The binder covers a mostly helical surface of a phage tail protein, where leucines and tyrosines lie among charged and polar side chains, and it extends over the target's C-terminal stretch. Nothing here has been assayed: all structures and effects on binding are a model's predictions.

Target sequence: MKNLKTALLTPSANILACQLFGANVSIRQLTLGELYDYEAKLKTLQDKNDAHATSLLGAELVLSAIVDETGAAIPAEQLPTADELLRAHANTALLDASLLVQRHSYGTLEEAQKN

Starting binder, a 90-residue minibinder: MSDKLILNILDVLYRYRIDPKKTDPDDLLDEVREVAKKYASPKDLKILLKAISINRKAKLNLMVVIFHFHEFAAKNTDSDKVKSEILKYL

Predicted starting complex, target first:
């Protein structure tokens, strides 16, 4: 049913079961486009020295990676907002979540060494 | 690893993220090596040189290299101040 363009744009699912913020979730890999868009927004906010907006952007990136076990999007009303996450969790939980989500997308140094 | 070493590595990573003219991951790796030579203990220098070599041999793009060293920094600090700096740039 897919044409070649659609086939080339439909990656194999690579869903990781993990824990974020103490809860069992599934996460997808972020695309390079999503990571580039995130980086561009982050640079803009850092130029403005807007720490709160920067933290919100990071929490939004983490939330965007959360999917159900099949890789399907979770309706937004079933997830917390980024602001709710910032109010509920310490800096270390936010750091650990961000590292885990980005690790699943970028790969690890150990994986790079094996190549 | 000392906080001073890690914060200087983070400064290199930040400069490569904000400057559109700084695009070459090998140049980033060279700058991290210079920071490591200046501030790292002999043990930490060996570890950092290995991480640098892996990224260089794998020919990884700039974003991946930056992420690897952010994660490296997070794994090698107990300081809440340093962890907060890392989070600002992830």
């Amino acid at each position: 049913m897919k044409n070649l363009k659609t086939a080339l744009l439909t990656p194999s699912a690579n869903i990781l079961a993990c824990q974020l913020f103490g809860a069992n979730v599934s996460i997808r890999q972020l695309t390079l486009g999503e990571l580039y868009d995130y980086e561009a927004k982050l640079k803009t906010l850092q130029d403005k020295n807007d720490a709160h907006a920067t933290s919100l952007l990071g929490a939004e990136l983490v939330l965007s990676a959360i999917v159900d076990e099949t890789g399907a999007a979770i309706p937004a009303e079933q997830l917390p907002t980024a602001d709710e996450l910032l109010r509920a969790h310490a800096n270390t939980a936010l750091l650990d979540a961000s590292l885990l989500v980005q690790r699943h997308s970028y790969g690890t140094l150990e994986e790079a060494q094996k190549n | 690893m000392s906080d001073k070493l890690i914060l200087n590595i983070l400064d290199v990573l930040y400069r490569y993220r904000i400057d559109p003219k700084k695009t070459d991951p090998d140049d980033l790796l060279d700058e991290v090596r210079e920071v490591a030579k200046k501030y790292a203990s002999p043990k930490d220098l060996k570890i950092l040189l290995k991480a640098i070599s892996i990224n260089r041999k794998a020919k990884l793009n700039l974003m991946v290299v930056i992420f690897h060293f952010h994660e490296f920094a997070a794994k090698n600090t107990d300081s809440d101040k340093v962890k907060s700096e890392i989070l600002k740039y992830l």

Each candidate makes one substitution in the baseline, the best design so far, beginning with the starting binder. A substitution is carried forward only if it improves on that baseline.

## Candidate 1: H68W

Problem: What happens to predicted binding if we go with H68W?

Solution: It gets much weaker. H68, in binder helix 4, rests against target T108 and L109. With tryptophan there, the binder cannot be placed reliably, perhaps because the larger ring does not fit. H68 stays.

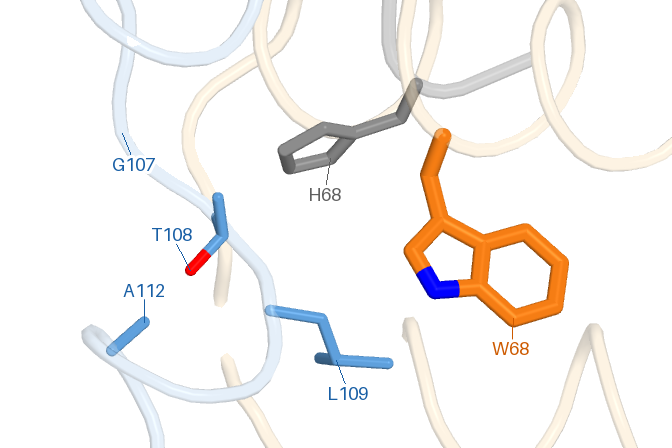
H68W beside target G107, T108, L109 and A112, with the old side chain in gray, the new one in orange and target residues in blue. Dashes in these pictures mark polar contacts in a single prediction; only those that persist from model to model count as bonds in the text.

## Candidate 2: K83E

Problem: If K83E were the only difference from the baseline, would predicted binding remain the same?

Solution: No, it would fall sharply. K83, in binder helix 5, lies against target L95, a contact that suits the hydrocarbon stem of lysine. Glutamate shortens that stem and reverses the charge, and no dependable complex emerges. K83 is retained.

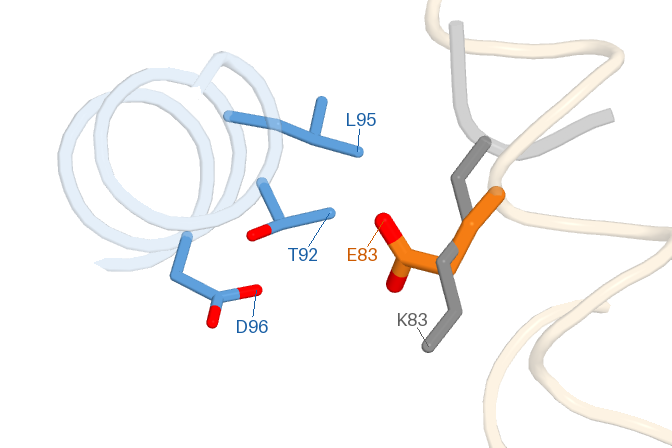
K83E with target T92, L95 and D96.

## Candidate 3: K83Q

Problem: How does K83Q affect the binder's recognition of the target?

Solution: Recognition is predicted to suffer badly. Glutamine replaces the lysine that touches target L95, and the binder's position becomes uncertain. Since glutamine is neutral, charge reversal alone seems not to explain the glutamate result. The baseline stands.

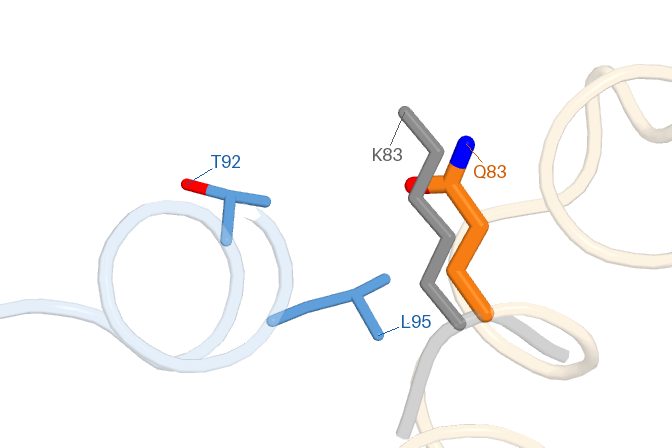
K83Q near target T92 and L95.

## Candidate 4: V64Y

Problem: Will the target be bound less tightly after V64Y?

Solution: Yes, less tightly, the model predicts. Both valine and tyrosine at this site in binder helix 4 touch target Y106, and binder M63 gains contact with target E39. These contacts do not explain the decline, although the ring may be awkward to accommodate. V64 stays.

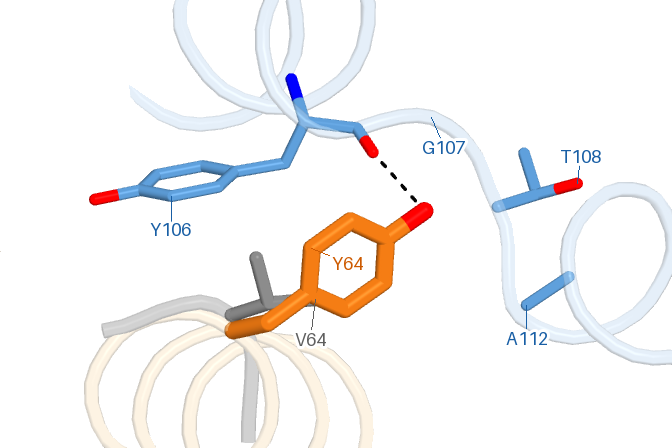
V64Y alongside target Y106, G107, T108 and A112.

## Candidate 5: L87Q

Problem: Is this binder improved by L87Q?

Solution: It appears not; computed binding worsens greatly. L87, in binder helix 5, nestles against target N91, L94 and L95. Glutamine leaves no trustworthy bound arrangement, plausibly because a polar amide is a poor partner for the target's leucines. L87 is kept.

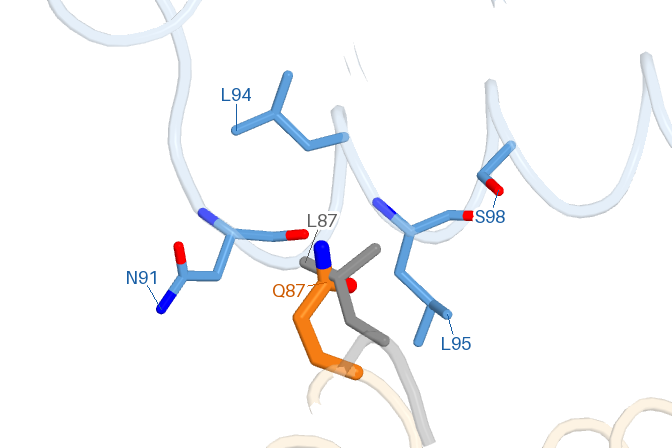
L87Q with target N91, L94, L95 and S98.

## Candidate 6: K88R

Problem: What happens to binding if we choose K88R?

Solution: It is predicted to improve. In binder helix 5, arginine keeps the backbone hydrogen bond that lysine makes with target Q46 and adds a hydrogen bond to target N49. Elsewhere, binder R17 loses contact with target L42, and binder L90 loses its backbone hydrogen bond to target Y38. Arginine's reach and extra hydrogen bond donors may outweigh those losses. K88R joins the baseline.

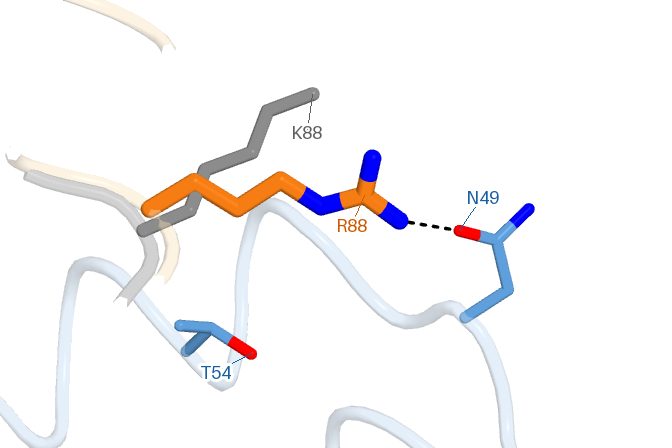
K88R near target N49 and T54.

## Candidate 7: N61D

Problem: If N61D alone separated a design from the baseline, would binding stay the same?

Solution: Yes, it is expected to stay about level. N61, in a binder loop, only grazes target Y36, and aspartate makes no lasting contact, so there seems little to lose. Binder F67 gains contact with target L99 without evident benefit. N61D is not adopted.

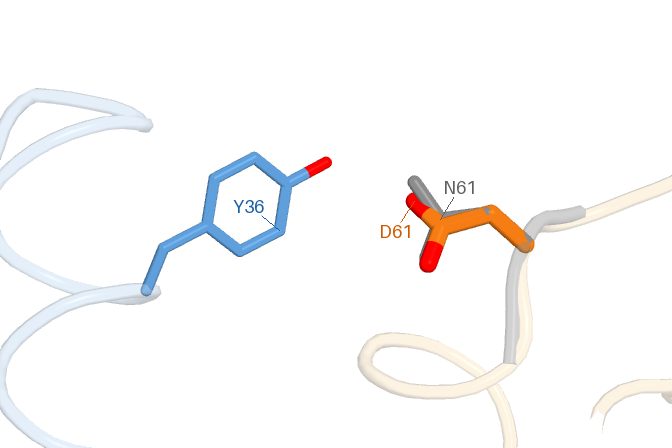
N61D beside target Y36.

## Candidate 8: Y14Q

Problem: What does Y14Q mean for how well the binder recognises the target?

Solution: Modelled recognition looks essentially the same. Y14, in binder helix 1, just brushes target Q46, whereas glutamine hydrogen bonds to it. Binder R17 gains contact with target E39, but binder R88 loses its backbone hydrogen bond to target Q46, so the changes may cancel. Y14 remains.

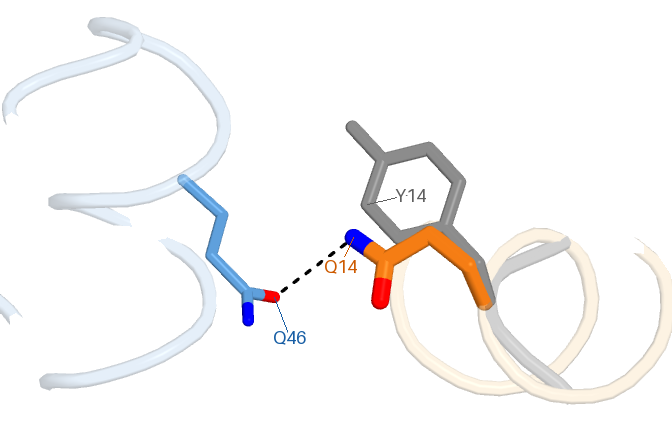
Y14Q with target Q46.

## Candidate 9: A58I

Problem: Will the target be held less tightly after A58I?

Solution: Yes, far less tightly in the prediction. A58, in binder helix 3, makes only glancing contact with target A112. With isoleucine, the model finds no convincing placement for the binder, suggesting too little room for a branched side chain. Alanine stays.

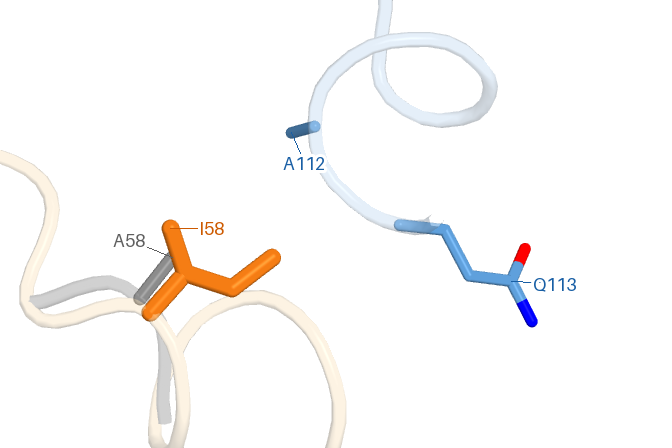
A58I next to target A112 and Q113.

## Candidate 10: L87Q

Problem: Is the binder, now carrying K88R, improved by L87Q?

Solution: It appears not; predicted binding is again much worse. Leucine still sits against target N91, L94 and L95, and glutamine again leaves the complex uncertain. Binder R88 apparently cannot make up for the loss of this hydrophobic side chain. The baseline is unchanged.

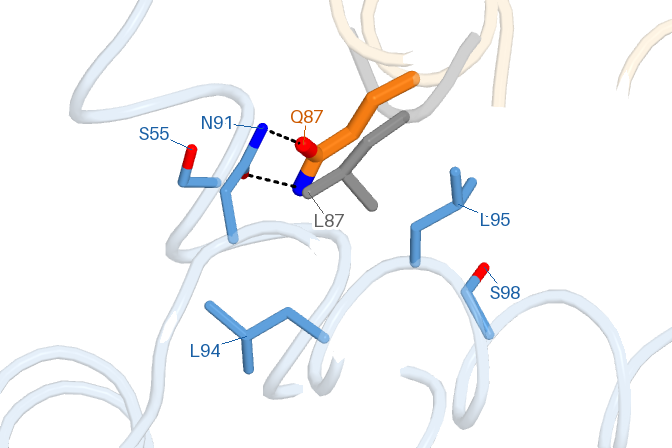
L87Q among target S55, N91, L94, L95 and S98.

## Candidate 11: I54M

Problem: What happens to computed binding with I54M?

Solution: It becomes far weaker. I54, in binder helix 3, touches target L109, A112 and Q113, and methionine gives up A112. Binder N55 now meets target L109, binder L60 meets target A112, and binder H68 hydrogen bonds to the backbone of target G107. Despite these additions, flexible methionine may fit less well than compact, branched isoleucine. I54 is retained.

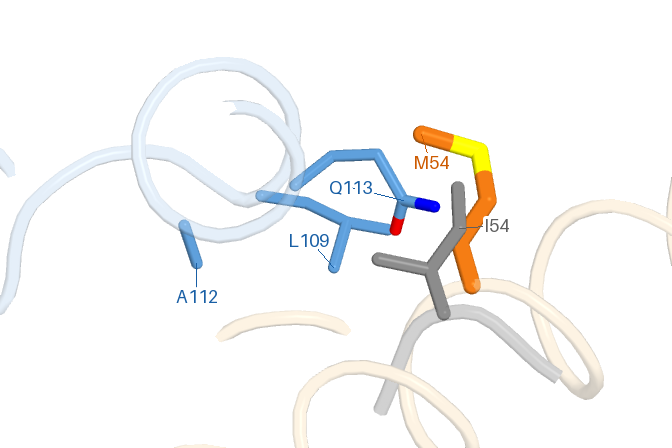
I54M with target L109, A112 and Q113.

## Candidate 12: Y89Q

Problem: If Y89Q were the only change to the baseline, would predicted binding remain the same?

Solution: No, it would increase. Y89, in binder helix 5, leans on target Q46, while glutamine only skims target L42 and Q46. Binder L90 regains its backbone hydrogen bond to target Y38 but no longer rests on target S98 and Q102, and binder R88 loses its bond to target N49. The smaller residue may let the binder's tail settle better, though the contacts give no clear explanation. The baseline becomes K88R+Y89Q.

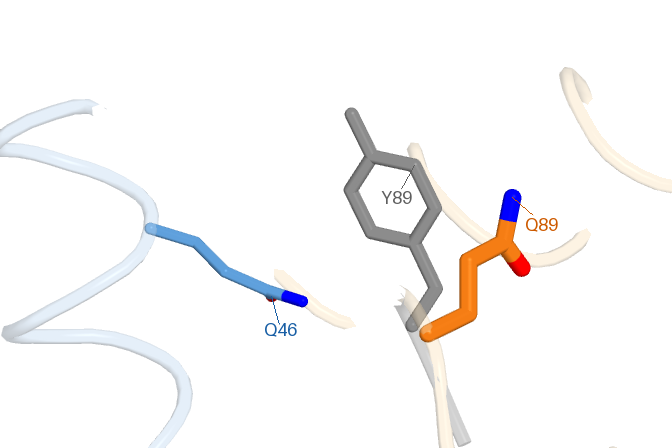
Y89Q beside target Q46.

## Candidate 13: I66R

Problem: How should we expect I66R to affect recognition of the target?

Solution: Predicted recognition improves. I66, in binder helix 4, has no consistent contact with the target, whereas arginine forms a salt bridge with target E39. Binder R17 also regains contact with target L42. The gain probably comes from a long, positive side chain reaching an acidic partner. I66R is carried forward.

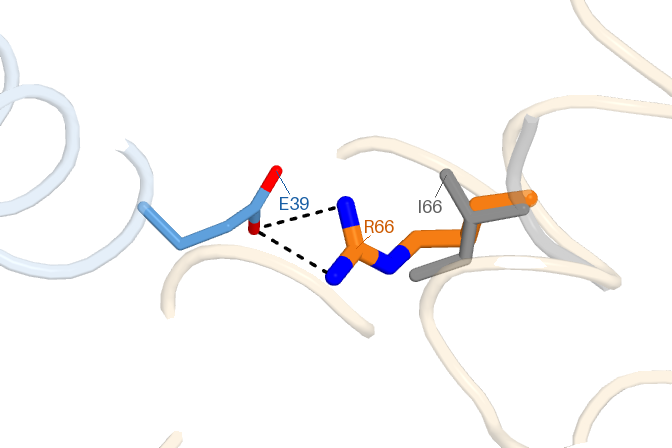
I66R with target E39.

## Candidate 14: Y14H

Problem: Will the target be bound less tightly after Y14H?

Solution: No, about equally tightly, as modelled. In this baseline, binder Y14 lies against target Q46, and histidine does likewise. Together with the glutamine result, this suggests a tolerant position. Y14H is not adopted.

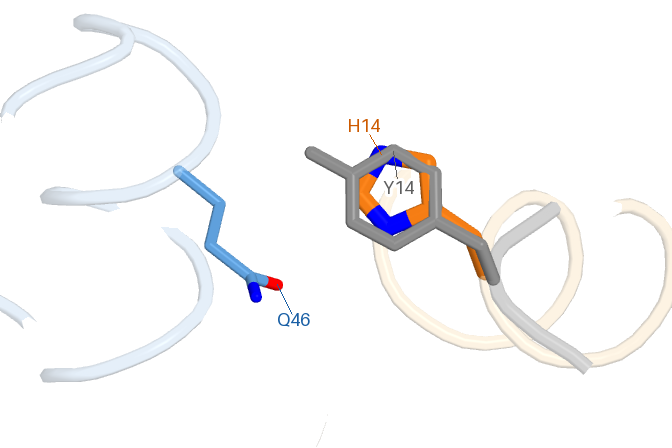
Y14H next to target Q46.

## Candidate 15: K83L

Problem: Does K83L make this a better binder?

Solution: It appears not; predicted binding drops steeply. Leucine might seem a natural replacement for a lysine that touches target L95, yet the binder can no longer be positioned with confidence. Hydrophobic character alone seems insufficient here, and K83 stays.

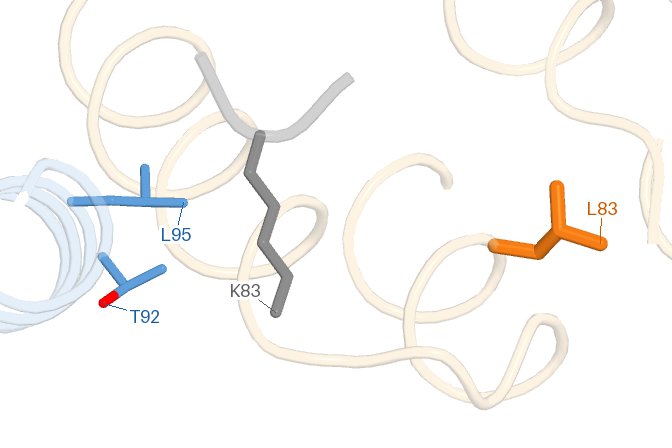
K83L, laid onto the earlier design's pose, with target T92 and L95.

## Candidate 16: H68I

Problem: What happens to binding if we go with H68I?

Solution: It is computed to weaken greatly. Histidine touches target T108 and L109, but isoleucine keeps only L109, and binder I54 loses contact with target A112. Since tryptophan also fares badly, the site may need histidine's small, polar ring. H68 is kept.

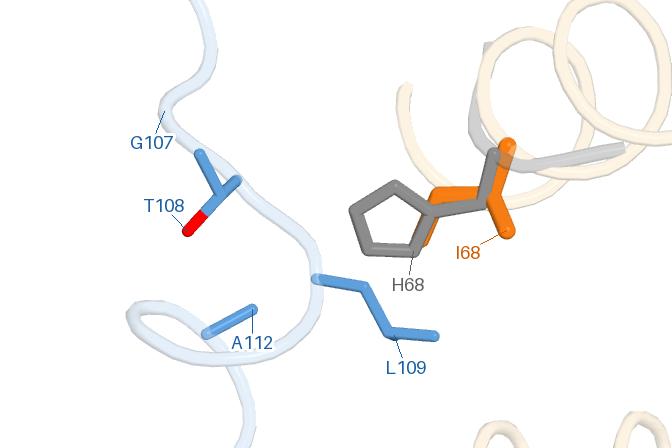
H68I alongside target G107, T108, L109 and A112.

## Candidate 17: K83V

Problem: With K83V as the only difference from the baseline, would predicted binding remain the same?

Solution: No, it would decrease, though less than with leucine. Valine keeps lysine's contact with target L95 and adds target N91 and T92, while binder H68 gains a hydrogen bond to the backbone of target L109. These gains do not account for the decline. Every replacement tried for binder K83 is shorter and lacks its positive charge, so either property may matter. The baseline stands.

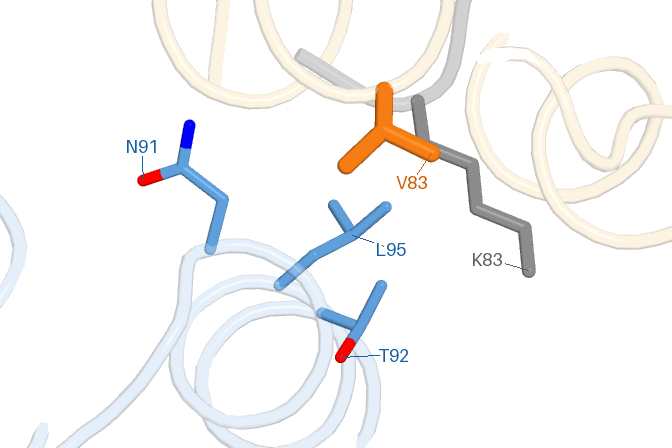
K83V with target N91, T92 and L95.

## What this target wants

The best design overall is K88R+Y89Q+I66R. It is predicted to bind far better than the starting binder, and its interface is modelled with confidence.

Final sequence: MSDKLILNILDVLYRYRIDPKKTDPDDLLDEVREVAKKYASPKDLKILLKAISINRKAKLNLMVVRFHFHEFAAKNTDSDKVKSEILRQL

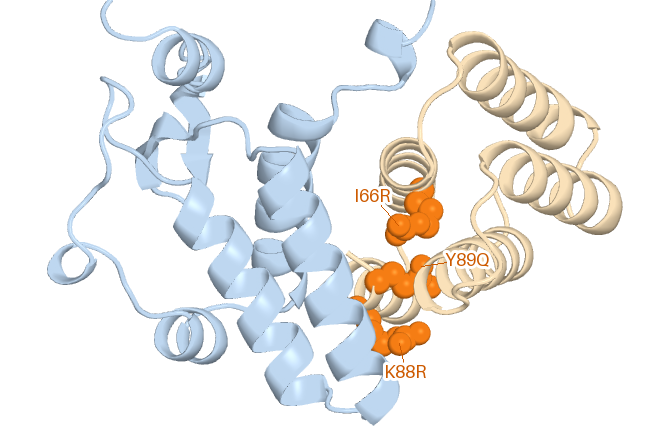
The whole final complex, with the target in pale blue, the binder in pale orange and the side chains changed by K88R+Y89Q+I66R as orange spheres.

The predictions favor an interface carried by binder helices 4 and 5. In helix 4, M63, V64 and F67 gather around target Y106, and binder E71 forms a salt bridge with target R103, although of these binder positions only V64 is varied here. The same helix does best with histidine at 68, against target T108 and L109, and arginine at 66, opposite target E39. In helix 3, the predictions favor isoleucine at 54 and a small alanine at 58, near target A112.

In binder helix 5, they favor lysine at 83 and hydrophobic leucine at 87, both against target L95, along with arginine at 88 and glutamine at 89 near target Q46. Binder positions 14 and 61 tolerate the polar replacements tried.

The predictions argue against adding bulk at binder positions 58, 64 and 68, putting a polar amide at 87, or replacing K83. Even modest exchanges such as I54M and H68I are modelled as costly, and extra contacts alone do not ensure stronger predicted binding.